Engineer: One arginine stands out on this target, a bird beta-glucosidase or possibly one domain of it: the starting minibinder touches both its side chain and its backbone.
The target is MENYTMEGRTYRYYGQEAPLYPFGYGLSYTTFQYRDLVLSPPALPVCANLSVSVVLENTGQRDGEEVVQLYLRWEQSSVPVPRWQLVAFRRVAVLAGRETKLSFQVVAEQRAIWAQDWHLEPGTFTLFVGGQQPGQQMRVPSEVLSARFTVTGAARPLRGC
The starting binder is MKYSFEEIQEIGKKAIESGDYSAADDFTDDDLFLLMQLMGPNEILHKVIEFIQENLSASNAEIFQFFLKLYEEWKKENQ

The predicted pose of the binder on its target:
Amino acid sequence: MENYTMEGRTYRYYGQEAPLYPFGYGLSYTTFQYRDLVLSPPALPVCANLSVSVVLENTGQRDGEEVVQLYLRWEQSSVPVPRWQLVAFRRVAVLAGRETKLSFQVVAEQRAIWAQDWHLEPGTFTLFVGGQQPGQQMRVPSEVLSARFTVTGAARPLRGC
Amino acid sequence: MKYSFEEIQEIGKKAIESGDYSAADDFTDDDLFLLMQLMGPNEILHKVIEFIQENLSASNAEIFQFFLKLYEEWKKENQ
């Protein structure tokens, strides 16, 4: 069943095999590049938020939209944690050949772990920014940048922030 | 972010209680993400991202509704 009724809308089917062409396939595909990932400050106390900036460029010939994703990885943790903790997403439209600077906050609550209560621990973290999960195999790969930051001080309950 | 943490929680609660998710269309993507992260586990969030990547034109109400479907399934399995 084909229905191109409107304006770049996609067909979606639930409970069946997915269509061969997702939204934007073949008509609005473009490529993106990330650069200038900056974490500020690169060392912060346990209750502080992290500021993240990055430049997103549409390197292709067509206007497009990227689903920008931020992931956090604990390099050390006293308890089991997810390998890739999603901490932000944003749909960003960028005209062909243009770029935009993006800013995110990663709040202290997003680093909390559960061990009888929610609390924050010092240590080393890696932040990932890109159009896909780090290491994910995709038909149309997107770039993922990373940078490390440290969290300093003593572990403390989240409520004490 | 357009809304405070508390406002996001209250809007989400009312949407769930009423079954009317159109209020989520007032959220930015940042607001919507924070609401979903407060409610559900990381594994559901990853599935929601896949849905968004496959459906870029989906409204925030549609995205939240998809999240709630997964969240309710997760709750049943974990209760």
What holds them together?

Analyst: All structures and binding effects here are computed, not measured. That arginine, the target's Arg91, makes a salt bridge with binder Asp29 and hydrogen bonds with binder Leu56, Ala58 and Asn60. Nearby, binder Phe33, Ile49 and Ile52 cover a largely hydrophobic strand surface around target Phe89. Each step makes swaps in the incumbent, the best binder so far.

Engineer: What happens with glutamate 50 to glycine and isoleucine 52 to leucine, both in helix 4?

Analyst: The modelled interaction gets weaker, so the start remains the incumbent. Leu52 covers the same target residues as isoleucine, Val67, Phe89 and Arg91, while Gly50 gives up a faint contact with target Gln136. Glycine may loosen the helix, or leucine's different branching may fit less well.

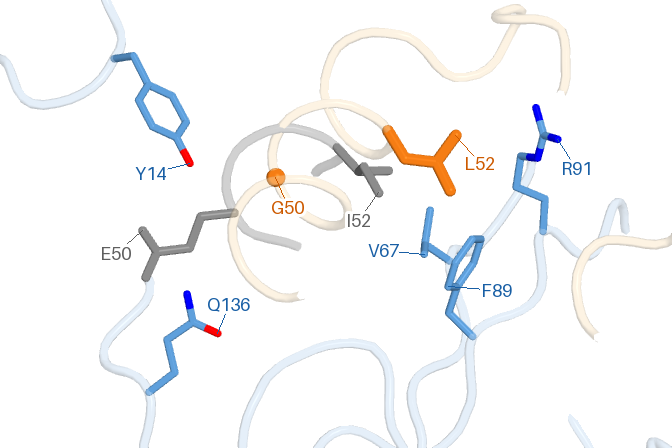
Positions 50 and 52 near target Val67, Phe89, Arg91 and Gln136, with old side chains gray, new ones orange and the target blue. Each close-up shows one of several predicted models, with close polar atoms joined by dashes; the description keeps to bonds found in a majority of the models.

Engineer: And asparagine 42 to glutamine with glutamate 54 to lysine, in the same helix?

Analyst: Predicted affinity increases, making this the incumbent. Gln42 keeps the hydrogen bond to target Leu86's backbone and now packs against that residue, though the bonds to Trp84 and Gln85 and the Pro82 contact go. Position 54 merely grazes the target either way. The longer amide may sit better, but neither swap is isolated.

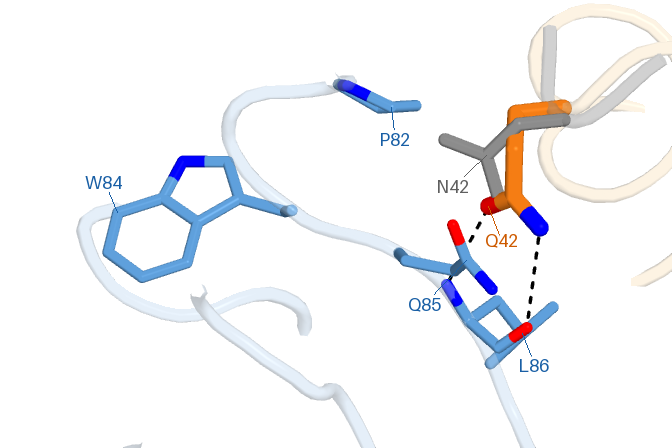
Asparagine 42 to glutamine beside target Pro82, Trp84, Gln85 and Leu86.

Engineer: What about aspartate 29 to asparagine in helix 3, with isoleucine 49 to glutamate in helix 4?

Analyst: That is a large predicted loss. The complex cannot be placed reliably, so the new contacts are unknown. Asparagine lacks the charge that paired with target Arg91, and glutamate brings charge where isoleucine covered target Leu86 and Phe89. Either could be costly.

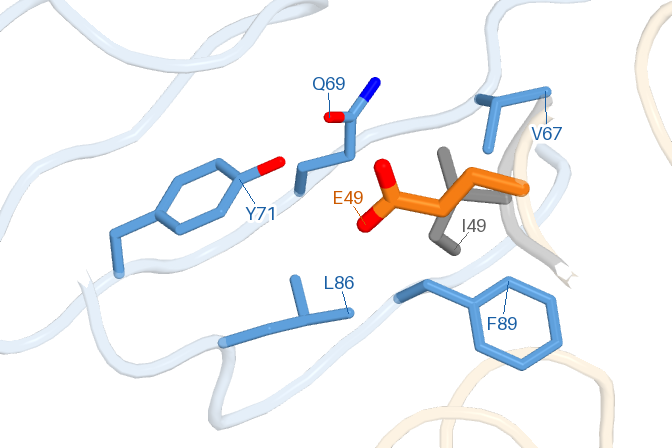
Isoleucine 49 to glutamate, overlaid on the earlier pose near target Gln69, Leu86 and Phe89.

Engineer: Suppose isoleucine 52 to leucine comes with lysine 54 to glutamate?

Analyst: Predicted affinity decreases. Leu52 again keeps its target neighbours, position 54 drifts from target Pro22 toward Tyr11 and Tyr14, and the binder shifts. Two losses with leucine hint at a poor shape, though the contacts don't show why.

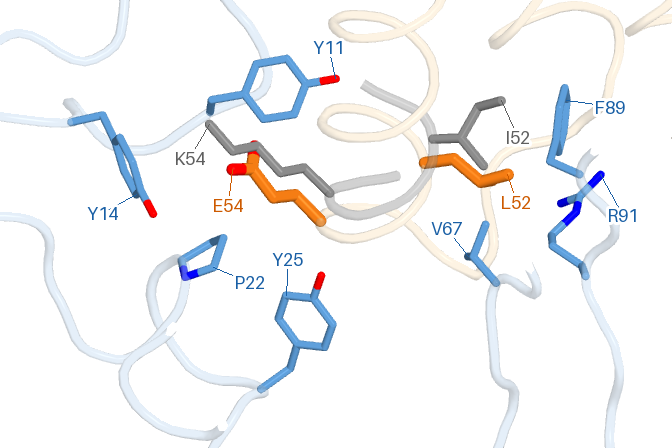
Isoleucine 52 to leucine and lysine 54 to glutamate, with target Tyr11, Tyr14, Pro22, Val67 and Phe89.

Engineer: How do glutamine 42 to histidine and, in the loop, asparagine 55 to phenylalanine fare?

Analyst: They weaken the modelled interaction. His42 rests on target Pro82, losing the packing on Gln85 and Leu86 and the backbone hydrogen bond. Previously unengaged position 55 reaches target Tyr21, Pro22 and Phe23 in a shifted pose, apparently without compensating.

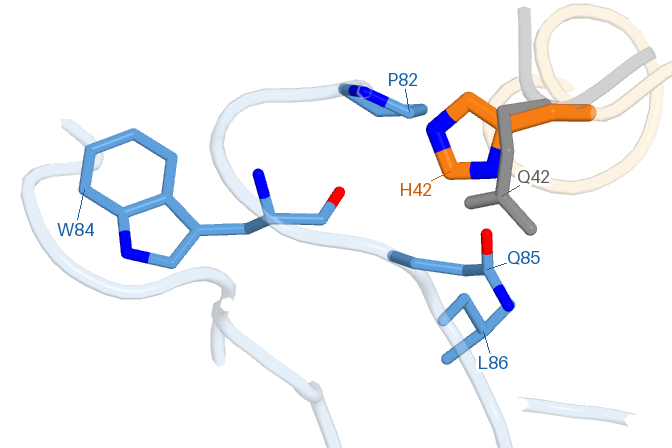
Glutamine 42 to histidine beside target Pro82, Gln85 and Leu86.

Engineer: Then phenylalanine 33 to tyrosine in helix 3, with leucine 56 to asparagine in the loop?

Analyst: The result is a predicted loss. Tyr33 keeps the packing along target Leu86 to Phe89 and adds a hydrogen bond to Leu86's backbone. But position 56 loses target Leu27 and its own backbone bond to Arg91, and the pose moves. Dislodging that loop may outweigh the new bond.

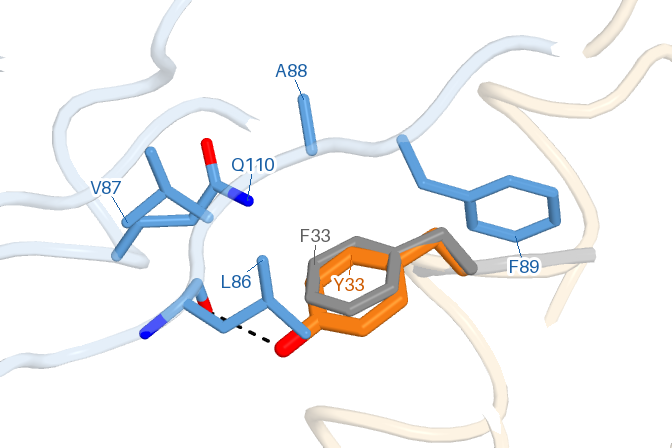
Phenylalanine 33 to tyrosine against target Leu86 to Phe89.

Engineer: What of lysine 54 to glycine, with lysine 69 to tyrosine in helix 5?

Analyst: Predicted affinity is essentially unchanged, and the incumbent stays. Despite a shifted pose, position 54 only trades a brush with target Pro22 for Phe23 and Gly24, while binder position 69 has no lasting contact in either form. Both seem peripheral.

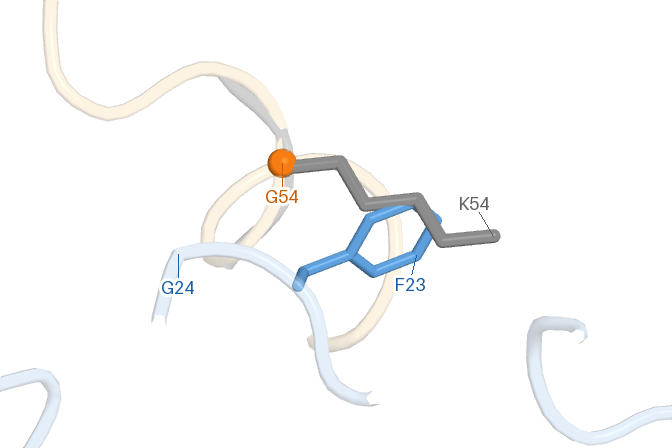
Lysine 54 to glycine near target Phe23 and Gly24.

Engineer: And aspartate 30 to glutamate in helix 3, with isoleucine 63 to valine in helix 5?

Analyst: The modelled interaction gets stronger, and both swaps carry forward. Glu30 retains the salt bridge to target Arg90 and also packs against it, plausibly thanks to its extra methylene. Position 63 still just skims target Arg91. Meanwhile binder Phe5 settles onto target Val107 and Glu109.

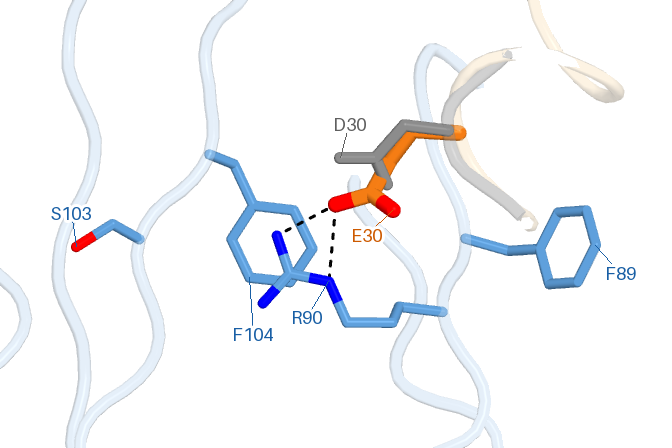
Aspartate 30 to glutamate near target Arg90 and Phe104.

Engineer: What if glutamate 30 to aspartate accompanies leucine 56 to asparagine?

Analyst: Predicted affinity decreases. Asp30 keeps the bridge to target Arg90 but not the packing, and Asn56 again forfeits the backbone bond to Arg91. The binder shifts, and its Phe5 contacts disappear. Both swaps could contribute.

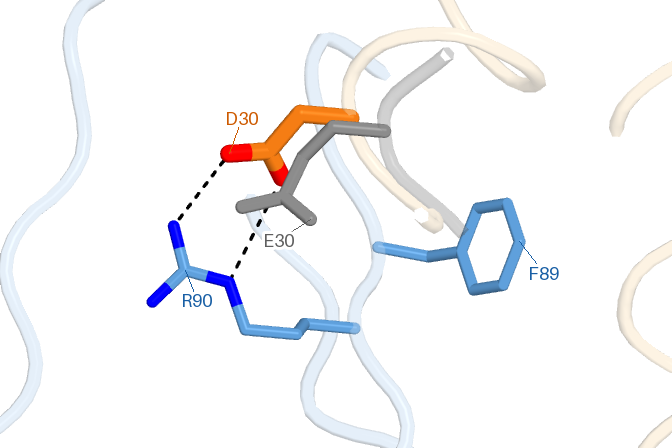
Glutamate 30 to aspartate beside target Phe89 and Arg90.

Engineer: How about aspartate 29 to glutamate with isoleucine 52 to methionine?

Analyst: The modelled interaction gets much weaker. Glu29 hardly reaches target Arg91, losing the salt bridge, the backbone hydrogen bond and the packing on Phe89 and Arg90. Met52 keeps isoleucine's partners. This suggests position 29 needs the right length as well as the right charge.

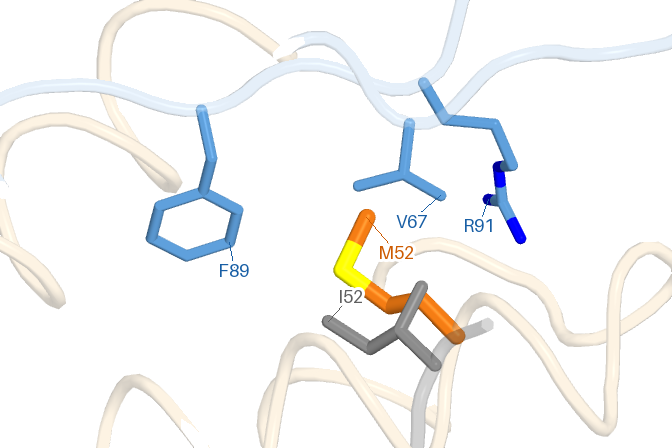
Isoleucine 52 to methionine against target Val67, Phe89 and Arg91.

Engineer: And isoleucine 49 to glutamate with leucine 56 to isoleucine?

Analyst: Predicted affinity decreases sharply. Glu49 hydrogen bonds to target Gln69 but leaves Leu86. Ile56 keeps the Arg91 bond and adds packing, including on target Glu65 and Val67, yet the pose shifts and binder Phe5 detaches. Putting a carboxylate on a hydrophobic patch probably costs more than a hydrogen bond repays.

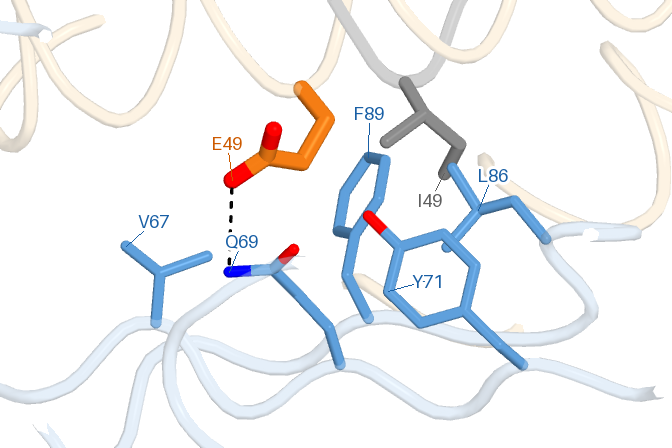
Isoleucine 49 to glutamate among target Gln69, Leu86 and Phe89.

Engineer: What follows from phenylalanine 5 to tryptophan in helix 1, with glutamate 30 to serine?

Analyst: A predicted loss follows. Trp5 holds target Val107 and Glu109 and extends to Gln110, but short, neutral Ser30 cannot form the salt bridge to Arg90. That missing charge pair is the likelier cause.

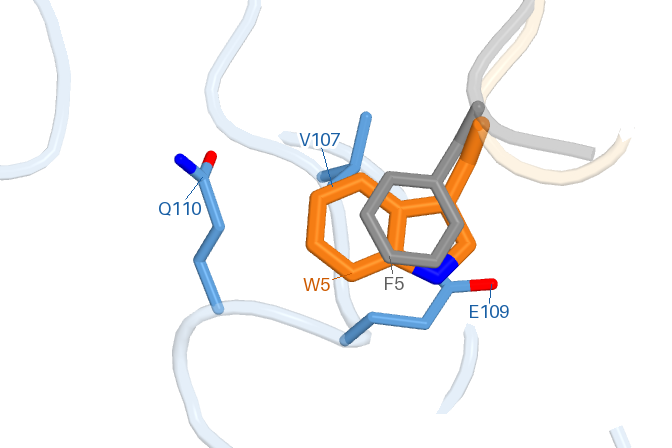
Phenylalanine 5 to tryptophan near target Val107, Glu109 and Gln110.

Engineer: Take phenylalanine 33 to tryptophan and leucine 34 to phenylalanine, neighbours in helix 3?

Analyst: The modelled interaction weakens. Trp33 covers the same strand and gains a hydrogen bond to target Val87's backbone, while position 34 stays marginal near Gln110. The pose moves and binder Phe5 loses its contacts, so the added bulk may push the binder out of place.

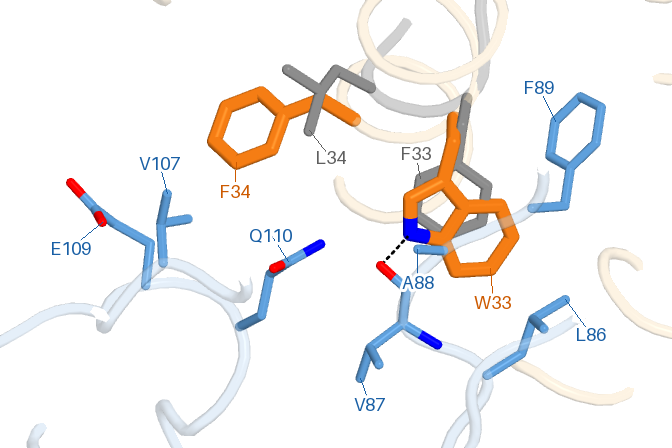
Phenylalanine 33 to tryptophan and leucine 34 to phenylalanine, with target Leu86 to Phe89, Val107 and Gln110.

Engineer: And aspartate 29 to methionine with isoleucine 49 to methionine?

Analyst: They bring a large predicted loss. Met29 keeps only target Phe89, surrendering the salt bridge and hydrogen bond to Arg91. Met49 retains isoleucine's contacts, although binder Ile52 loses target Val67 and binder Gln53 loses its bond to Gly131. The vanished acid seems the main problem.

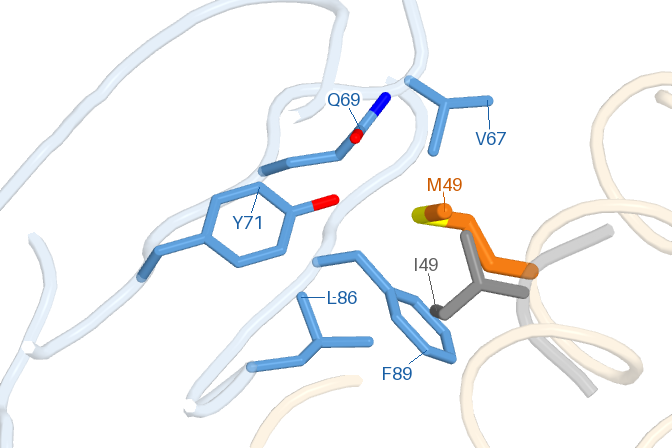
Isoleucine 49 to methionine among target Gln69, Leu86 and Phe89.

Engineer: What about phenylalanine 5 to tyrosine with isoleucine 52 to valine?

Analyst: Predicted affinity increases, and this becomes the incumbent. Tyr5 still lies on target Val107 and Glu109, and Val52 on Val67, Phe89 and Arg91, so the contacts leave the gain unexplained. Valine keeps isoleucine's beta branching with less bulk, which may suit this spot, but tyrosine could equally be responsible.

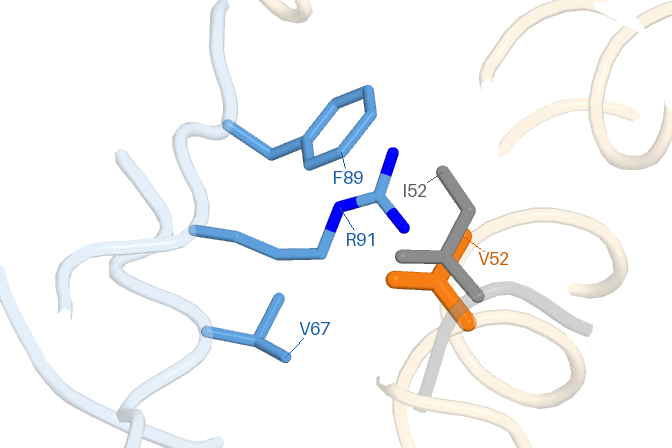
Isoleucine 52 to valine against target Val67, Phe89 and Arg91.

Engineer: Then phenylalanine 33 to tyrosine with leucine 34 to proline?

Analyst: The modelled interaction becomes far weaker. Tyr33 again bonds to target Leu86's backbone, while Pro34 loses a slight touch on Gln110. Binder Asn60 lets go of target Arg91, and binder Glu30 leaves Phe104, though it gains packing on Arg90. Proline lacks the backbone hydrogen a helix needs and may distort helix 3.

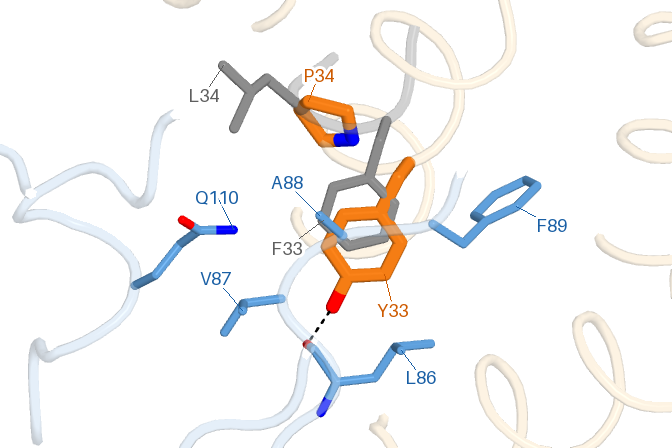
Phenylalanine 33 to tyrosine and leucine 34 to proline, with target Leu86 to Phe89 and Gln110.

Engineer: How do aspartate 29 to isoleucine and isoleucine 49 to glutamine compare?

Analyst: Predicted affinity decreases steeply. Ile29 loses its hold on target Arg91 and only grazes Phe89 and Arg90. Gln49 keeps target Gln69 and Phe89 but drops Leu86. A nonpolar group now replaces a charge pair and a polar one faces a greasy patch, so both look mismatched.

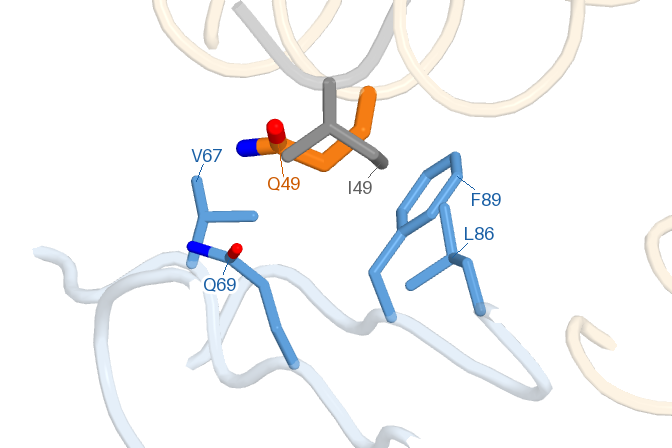
Isoleucine 49 to glutamine among target Gln69, Leu86 and Phe89.

Engineer: And leucine 34 to aspartate, with serine 57 to lysine in the loop?

Analyst: That gives a predicted loss. Asp34 no longer brushes target Gln110, and previously free position 57 only skims Gly26. Binder Tyr5 comes off target Val107 and Glu109. Perhaps Leu34 helps support helix 1, but that is conjecture.

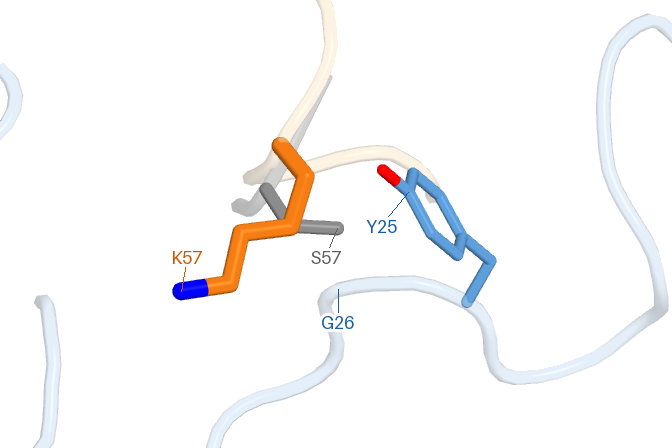
Serine 57 to lysine near target Tyr25 and Gly26.

Engineer: Which design comes out best overall?

Analyst: The incumbent from step 15, carrying Tyr5, Glu30, Gln42, Val52, Lys54 and Val63. Its interface is confidently modelled, and its predicted affinity is far above the start's.
Its sequence is MKYSYEEIQEIGKKAIESGDYSAADDFTDEDLFLLMQLMGPQEILHKVIEFVQKNLSASNAEVFQFFLKLYEEWKKENQ

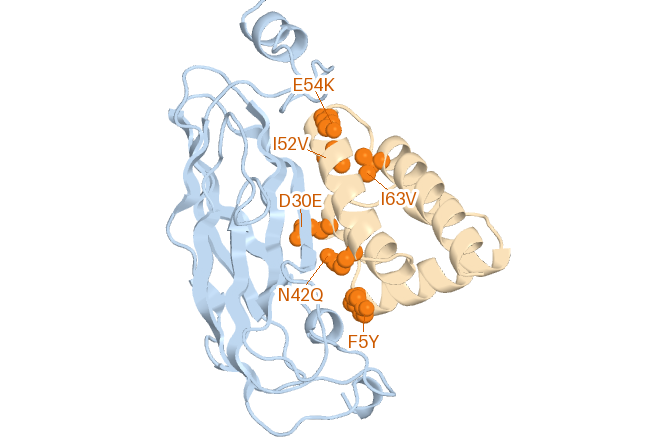
The final complex, target pale blue and binder pale orange, with side chains changed from the start as orange spheres.

Engineer: So what does this target want from a binder?

Analyst: The predictions favor acids facing its arginines: a short aspartate at binder position 29 for Arg91, and a longer glutamate at 30 for Arg90. They favor hydrophobic cover around target Phe89, from Phe33, Ile49 and a compact, beta-branched residue at 52. Binder Gln42, His46 and Gln53 supply hydrogen bonds to the target's backbone, the stretch from Leu56 to Asn60 holds Arg91, and an aromatic ring at 5 covers Val107 and Glu109.

Swaps always come in pairs, so individual credit is uncertain. Still, the predictions argue against replacing Asp29, putting polar groups at 49, enlarging Phe33, disturbing Leu34, or placing asparagine at 56. Extra contacts at the rim do not appear to repay the loss of a central one.